Side-chain swaps in a nanobody against a DUF4160 protein

The target is a DUF4160 domain-containing protein from Gemmatimonadota.

Target sequence: MAVWKQIIAGCEVKIHNVDHRPPHCHAVVVGRDLRIDLRTLEVLNPPPKQLPPPLLRGLAECQAELLGAWDRVKVVPSGSSPGVW

Starting nanobody, numbered sequentially rather than by an antibody scheme: EVQLVESGGGLVQPGGSLRLSCAASGRTSGKFTAGWFRQAPGQEREFVALIILTSGITDYSDSAKGRFTISRDNAKNTVYLQMNSLKPEDTGVYFCAALVLSGLPEYYWGQGTQVTVSS

Here is the predicted structure of the unmutated complex.
Amino acid sequence: MAVWKQIIAGCEVKIHNVDHRPPHCHAVVVGRDLRIDLRTLEVLNPPPKQLPPPLLRGLAECQAELLGAWDRVKVVPSGSSPGVW
Amino acid sequence: EVQLVESGGGLVQPGGSLRLSCAASGRTSGKFTAGWFRQAPGQEREFVALIILTSGITDYSDSAKGRFTISRDNAKNTVYLQMNSLKPEDTGVYFCAALVLSGLPEYYWGQGTQVTVSS
């Protein structure tokens, strides 16, 4: 389930209701499921880190809303969390 | 093109305070989000704080919450990080960053300012 879901630049973007740090969303871009850091708006995985410009712009314009939606996520520990994400 | 210059770093005892500044120059219209990151030797750069410049909404890392405050002065194109209750683990190089949306979205980074917290 998702606490937040919208189409941005033709891509479905969502924030899962249970997930691990850092704050991130998921987007399907050309069949690839990207995890995108909500603070930097860079791809956590898979590479490359840069988003297509229309998606980056759309995410930036929603960044306050996305960060607010993350506050509703039940955050769970990842398996072997490093000290930084 | 935008240039970011950090200042205000230094040596401070545990429990002390510092105020970092990040001055932006160049084509600064369209600045959208600004933030602070830090990097200790041998570690990856980590998020500290951000501010969405259009709305004033802020977000903080867990280690910064309650101790650090990010703020802005849009007229001066400057973002600040007030750091209170400093601890040795806050030691590192602090970088200012900004996302600019005028034209194609682009990230800009400063060169960093050293913060050392030591007894």

All structures and binding outcomes here are computational estimates, and none has been measured.

1. Thr33→Arg + Leu50→Phe + Pro105→Ile. In the starting nanobody, our first reference, Thr33 (CDR1) hydrogen-bonds to target Gln63, Leu50 (CDR2) rests against target Arg39 and Leu67, and Pro105 (CDR3) lies on target Pro53, Leu56 and Arg57. The candidate is expected to be a much weaker binder. It has no reliable placement, perhaps because three contact residues grow at once.

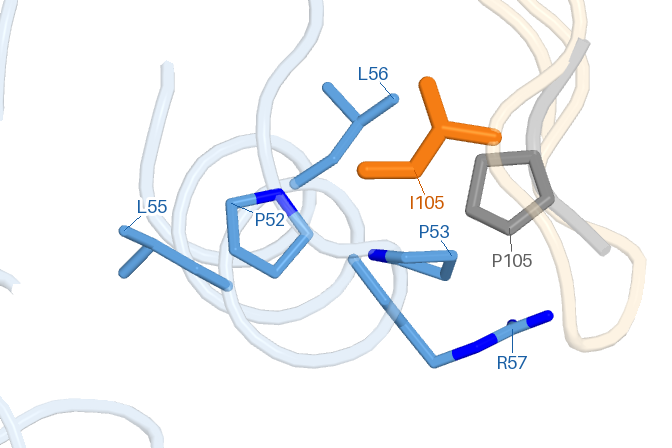
Pro105→Ile, with the variant laid onto the earlier pose, showing the old side chain in gray, the new in orange and target Pro53, Leu56 and Arg57 among those in blue. The close-ups each come from a single predicted structure, whose polar contacts are dashed; a bond that most other predictions lack is treated as absent in the text.

2. Lys31→Ile + Thr33→Ser. In CDR1, Lys31 has no lasting target contact, while Thr33 bonds to target Gln63. This pair is predicted to improve binding and becomes the reference. Ile31 stays off the target and Ser33 only grazes Gln63. Binder Asp59 gains packing against target Arg39, while binder Leu50 leaves target Leu67. These contacts do not clearly explain the gain.

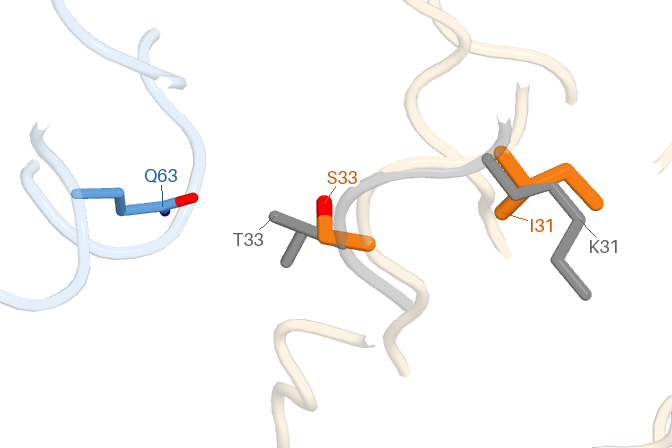
Thr33→Ser and Lys31→Ile, with target Gln63.

3. Ala34→Val + Tyr107→Leu. Ala34 in CDR1 makes no regular contact, and Tyr107 in CDR3 hydrogen-bonds to the backbone of target Thr40. Together the swaps are predicted to impair binding severely, leaving the docking uncertain. Leucine cannot make that side-chain bond, but position 34 usually faces a nanobody's core, so valine could also be disturbing CDR1.

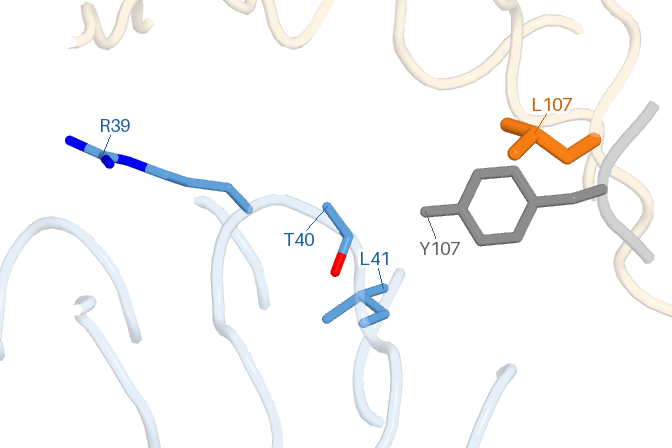
Tyr107→Leu beside target Arg39, Thr40 and Leu41.

4. Ile57→Thr + Gly103→Leu + Tyr107→Gly. Ile57 in CDR2 touches target Ala64. In CDR3, the Gly103 backbone bonds to target Arg57, and Tyr107 to target Thr40. A much weaker binder is expected. Thr57 still meets Ala64, but Leu103 and Gly107 lose the target. The nanobody shifts, and its Leu101 gives up target Ala60 and a backbone bond to target Arg57. New packing elsewhere apparently cannot make up for the lost CDR3 anchors.

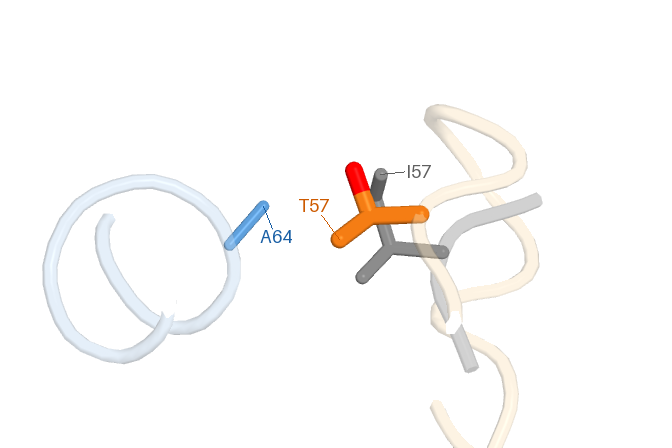
Ile57→Thr next to target Ala64.

5. Phe32→Ser + Asp59→Glu + Pro105→Trp. Phe32 in CDR1 covers target Ala60, Asp59 in CDR2 contacts target Arg39 and Leu67, and Pro105 lies on target Pro53, Leu56 and Arg57. The combination is predicted to impair binding greatly. The nanobody docks differently: Ser32 skims target Pro52 to Pro54, Glu59 meets target Pro48 to Gln50, and Trp105 reaches target Ala9, Cys11 and Val29, among others. The new contacts probably reflect loss of the original fit.

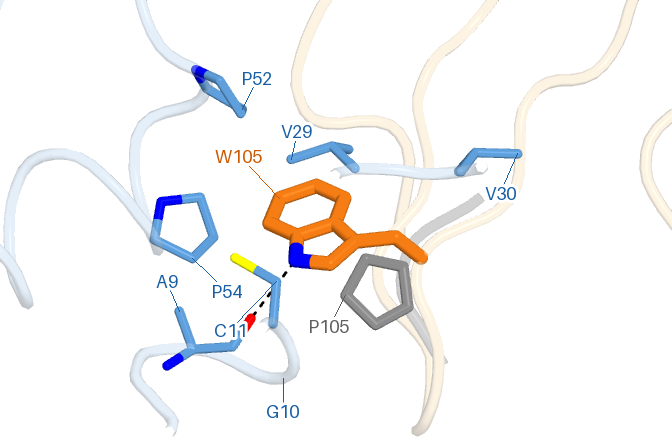
Pro105→Trp, with the old binder laid onto the new pose, near target Ala9, Cys11, Val29, Pro52 and Pro54.

6. Leu99→Asn + Glu106→Gly + Tyr107→Leu. Within CDR3, Leu99 brushes target Leu41, Leu56 and Ala60, Glu106 has no stable contact, and Tyr107 bonds to target Thr40. The candidate is expected to be a stronger binder and takes over as the reference. Leu107 lies against target Thr40 and Glu42, Asn99 grazes target Thr40 and Leu41, and Gly106 grazes target Leu56. Binder Phe32 and Leu101 add contacts with target Leu41 and Leu56 respectively, and binder Ser33 bonds to target Gln63. The backbone bonds to target Arg57 go, as does the extra packing by binder Asp59. A slimmer, more flexible CDR3 may let the hydrophobic residues settle better. Leu107 is evidently acceptable here, which points to Val34 or the differing context in candidate 3.

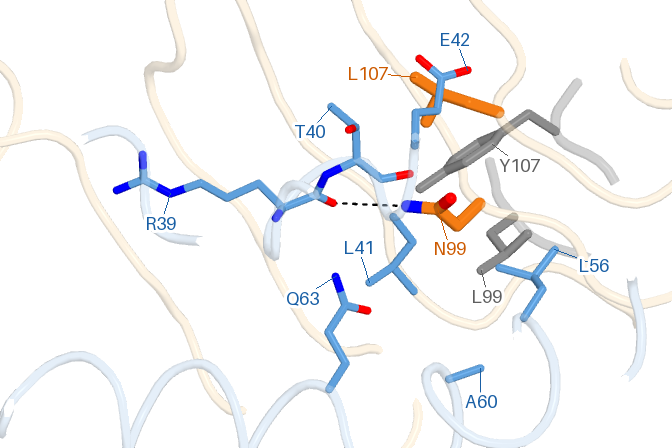
Tyr107→Leu and Leu99→Asn, with target Arg39 to Glu42, Leu56, Ala60 and Gln63.

7. Phe32→Tyr + Ser55→Val + Pro105→Tyr. Phe32 now bridges target Leu41 and Ala60. Ser55 in CDR2 lightly touches target Ala64, as Pro105 does target Leu56. These swaps are predicted to impair binding sharply, and no convincing complex emerges. Added bulk or the loss of proline's restraint on CDR3 could be responsible.

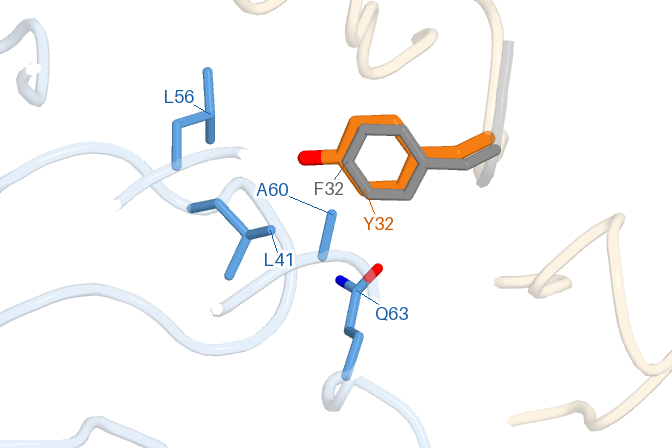
Phe32→Tyr among target Leu41, Leu56, Ala60 and Gln63.

8. Leu50→Tyr + Asp59→Glu + Gly106→Ser. Leu50 leans on target Arg39, Asp59 forms a salt bridge with the same arginine, and Gly106 skims target Leu56. The result is expected to be a far weaker binder, with no dependable pose. Glutamate keeps the charge, but a longer acid beside a new aromatic ring may crowd the arginine.

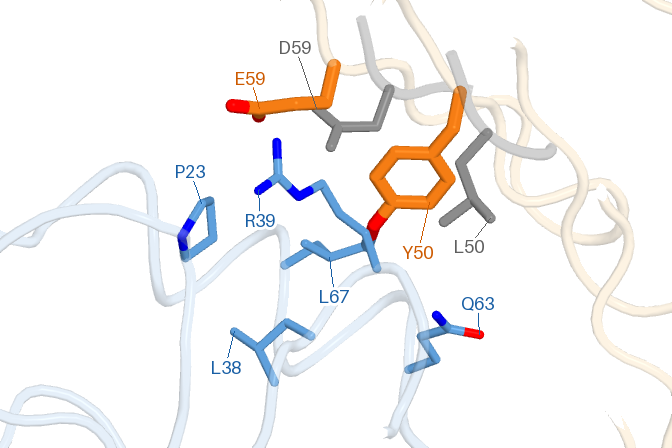
Leu50→Tyr and Asp59→Glu around target Arg39, Gln63 and Leu67.

9. Ser55→Glu + Ile57→Ala + Asn99→Phe. Ser55 and Ile57 share target Ala64, the serine only marginally, and Asn99 just reaches target Thr40 and Leu41. The changes are predicted to impair binding heavily. The nanobody cannot be placed with confidence. Plausibly, alanine covers Ala64 poorly and phenylalanine is too large for the space beside the target loop.

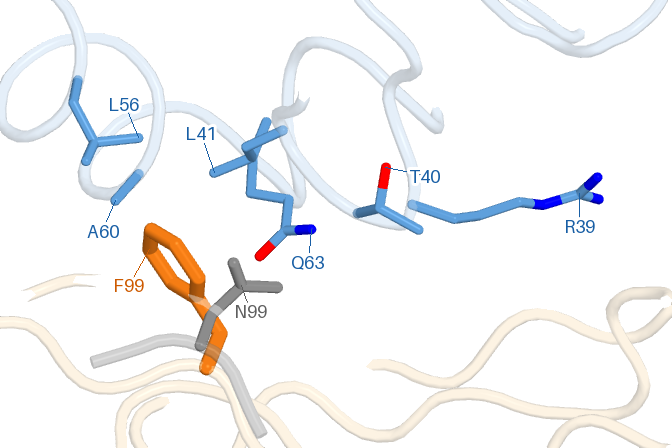
Asn99→Phe between target Arg39 to Leu41 and Leu56, Ala60 and Gln63.

10. Phe32→Leu + Ile52→Leu + Asn99→Leu. Phe32 spans target Leu41 and Ala60, Ile52 in CDR2 sits on target Gln63 and Ala64, and Asn99 brushes target Thr40 and Leu41. This candidate is expected to be a weaker binder. Leu32 holds only Ala60, though Leu99 now meets Leu41. Leu52 keeps both partners, but binder Ile57 loses target Ala64. Preserving hydrophobicity seems insufficient when shape and reach change.

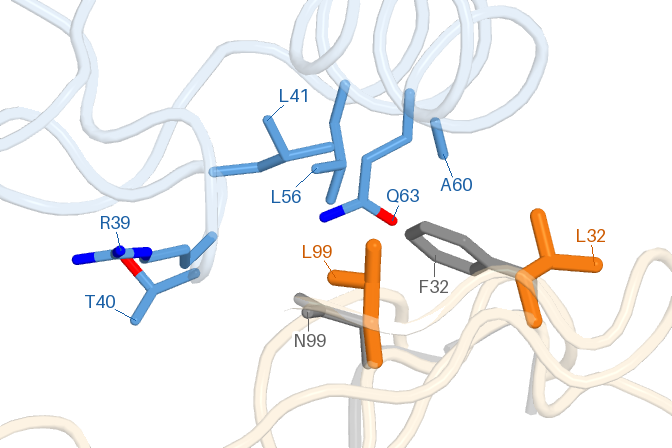
Asn99→Leu and Phe32→Leu, with target Thr40, Leu41, Leu56 and Ala60.

11. Phe32→Ala + Ile57→Val + Leu107→Trp. Phe32 contacts target Leu41 and Ala60, Ile57 target Ala64, and Leu107 target Thr40 and Glu42. The set is predicted to impair binding substantially. Val57 and Trp107 keep their partners, and Trp107 and binder Tyr60 add hydrogen bonds to the target loop. Ala32, however, loses contact, binder Ser33 releases target Gln63, and binder Leu101 leaves target Arg57. Removing the ring at 32 probably costs more than the new bonds return.

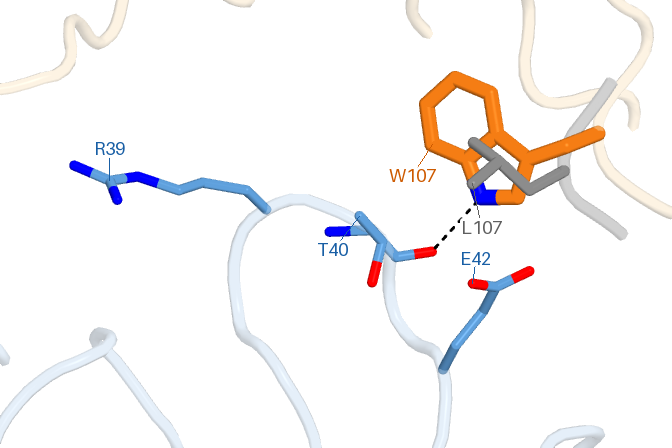
Leu107→Trp against target Arg39, Thr40 and Glu42.

12. Ile57→Trp + Asn99→Tyr + Leu101→Trp. Ile57 rests on target Ala64, Asn99 borders target Thr40 and Leu41, and Leu101 in CDR3 fits against the target helix at Leu56, Arg57 and Ala60. The candidate is expected to be a much weaker binder, and its position is unresolved. Three large aromatics likely overfill the interface.

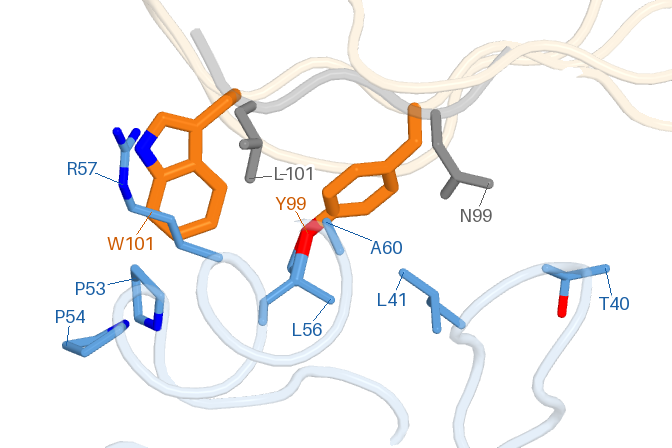
Leu101→Trp and Asn99→Tyr, with target Thr40, Leu41, Leu56, Arg57 and Ala60.

13. Leu101→Phe + Leu107→Ile. Leu101 lies on the target helix around Leu56, and Leu107 on target Thr40 and Glu42. The two swaps are predicted to impair binding drastically, without a trustworthy pose. Both remain hydrophobic, so the ring's size or isoleucine's branching close to the backbone is the likelier problem.

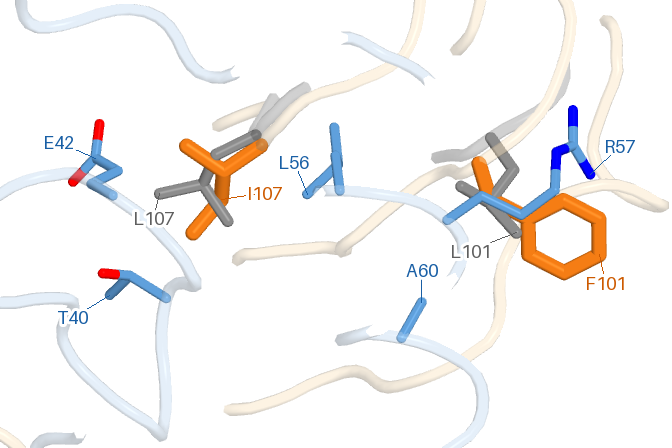
Leu101→Phe and Leu107→Ile, with target Thr40, Glu42, Leu56, Arg57 and Ala60.

14. Leu50→Gly + Ile57→Arg + Leu107→Glu. These three aliphatic residues touch target Arg39, target Ala64, and target Thr40 and Glu42, respectively. A far weaker binder is expected, and the docking is unreliable. Glycine removes the side chain that supported Arg39, while Glu107 would bring like charge toward Glu42. Either could hurt, as could the new arginine.

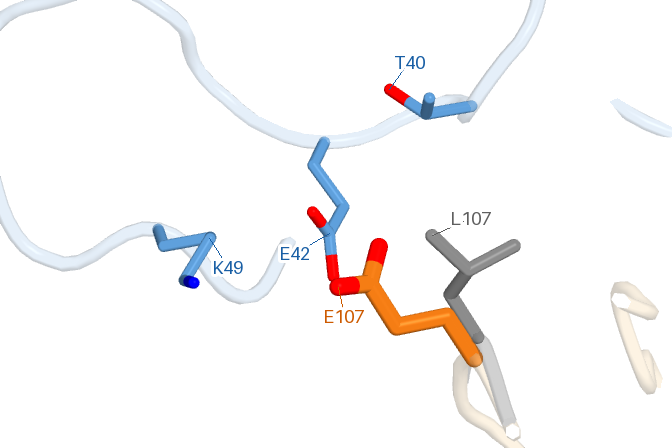
Leu107→Glu, with the variant laid onto the earlier pose, near target Thr40, Glu42 and Lys49.

15. Phe32→Tyr + Ser55→Gly. Phe32 joins target Leu41 to Ala60, and Ser55 sits at the edge of target Ala64. The pair is predicted to impair binding markedly. Tyr32 retains both partners and Gly55 loses only a marginal touch, so contacts explain little. A hydroxyl in a nonpolar spot, or a looser CDR2, might account for it.

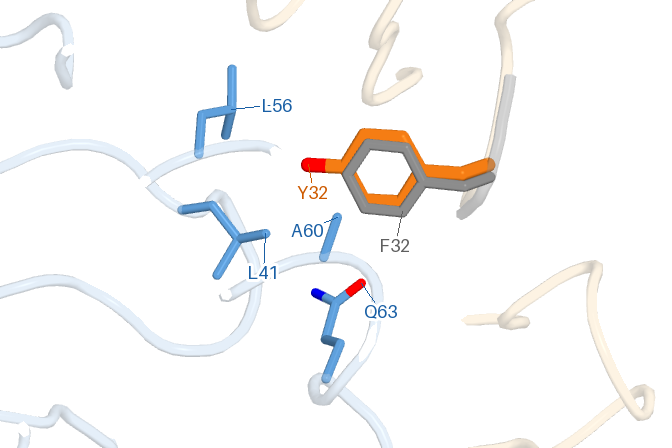
Phe32→Tyr with target Leu41, Leu56, Ala60 and Gln63.

16. Leu101→Ile + Gly106→Phe + Leu107→Phe. Leu101 contacts target Leu56, Arg57 and Ala60, Gly106 grazes that Leu56, and Leu107 meets target Thr40 and Glu42. This one is expected to be a much weaker binder. No clear binding mode appears, possibly because the reshaped, bulkier CDR3 no longer fits between the target's helix and loop.

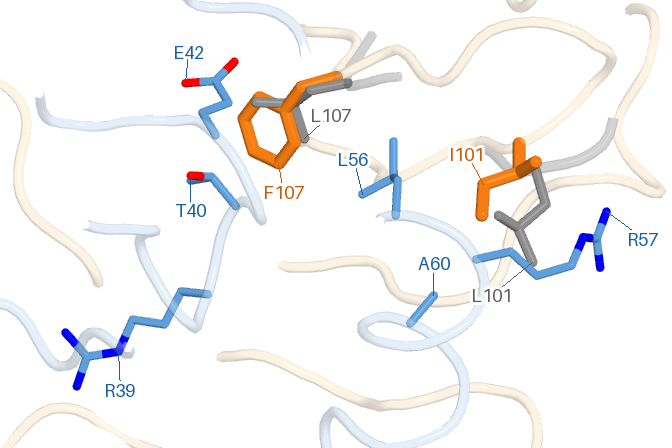
Leu101→Ile and Leu107→Phe, with target Thr40, Glu42, Leu56, Arg57 and Ala60.

17. Pro105→Val + Gly106→Ser + Leu107→Val. Pro105 and Gly106 both skim target Leu56, while Leu107 rests on target Thr40 and Glu42. The swaps are predicted to impair binding severely, and the pose is again uncertain. Proline and glycine may matter mainly for the shape of CDR3, and valine has less reach than leucine.

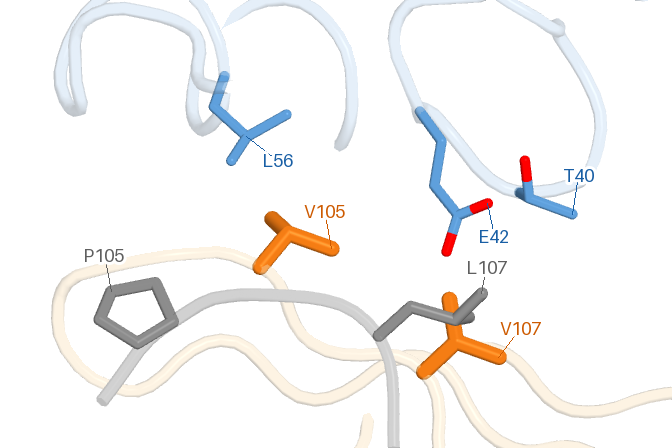
Leu107→Val and Pro105→Val, with target Thr40, Glu42 and Leu56.

18. Leu50→Ile + Ile52→Val + Ile57→Val. In CDR2, Leu50 contacts target Arg39, Ile52 target Gln63 and Ala64, and Ile57 target Ala64. The candidate is expected to be a stronger binder and becomes the reference. All three keep their partners, so the contact pattern does not explain the gain. Compact, beta-branched side chains may suit the nanobody's strands and let the target helix sit closer. Val57's presence here suggests it was not the main fault in candidate 11.

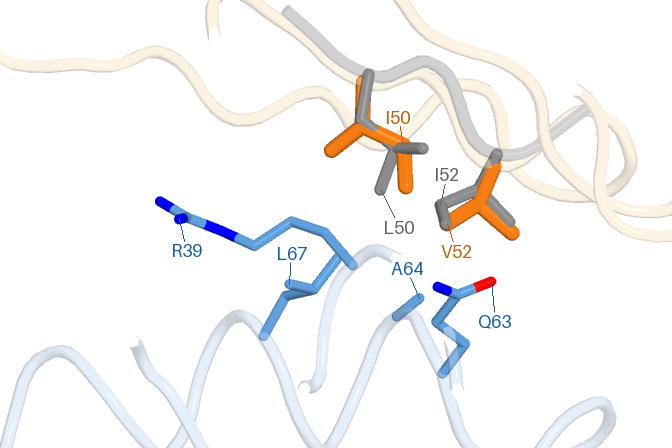
Ile52→Val and Leu50→Ile, with target Arg39, Gln63, Ala64 and Leu67.

Candidate 18 is the best design overall, combining its own swaps with those of candidates 2 and 6. It is expected to be a much stronger binder than the starting nanobody, and its modelled interface is confident.

Final sequence: EVQLVESGGGLVQPGGSLRLSCAASGRTSGIFSAGWFRQAPGQEREFVAIIVLTSGVTDYSDSAKGRFTISRDNAKNTVYLQMNSLKPEDTGVYFCAANVLSGLPGLYWGQGTQVTVSS

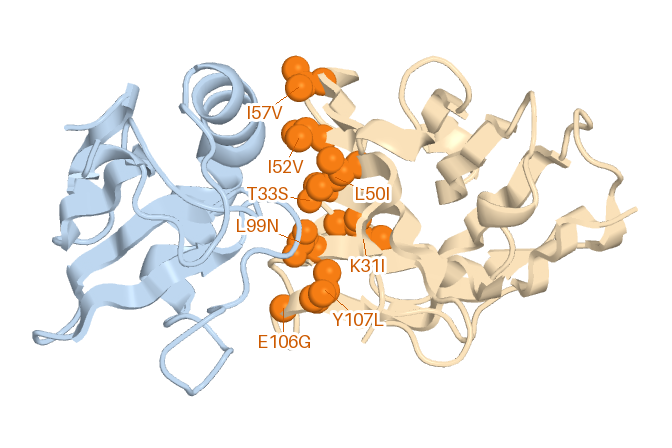
The whole final complex, with the target pale blue, the binder pale orange and side chains that differ from the start as orange spheres.

The predictions favor a binder that holds both the target's Arg39 to Glu42 loop and its helical surface from Leu56 to Ala64. On the loop, target Arg39 takes a salt bridge from binder Asp59, packing from Ile50 and framework Phe47, and a hydrogen bond from Asn99 to its backbone. Binder Leu107 covers target Thr40 and Glu42, helped at Thr40 by framework Phe37. Binder Asp62 adds a salt bridge to target Arg21.

On the helical side, the predictions favor modest, well-fitted side chains: binder Leu101 against target Leu56, Arg57 and Ala60, valines at 52 and 57 around target Ala64, and the small hydroxyl of Ser33 for target Gln63. Binder Phe32 links the two regions through target Leu41 and Ala60, and every candidate replacing it fares worse. The same is true of Pro105 and, once introduced, Gly106 and Leu107.

The predictions disfavor aromatics at binder positions 50, 99 and 101, a longer acid at 59, and trading away hydrophobic fit for extra hydrogen bonds. Because every candidate carries several swaps, these preferences are inferences from combinations, and none isolates a single residue's effect.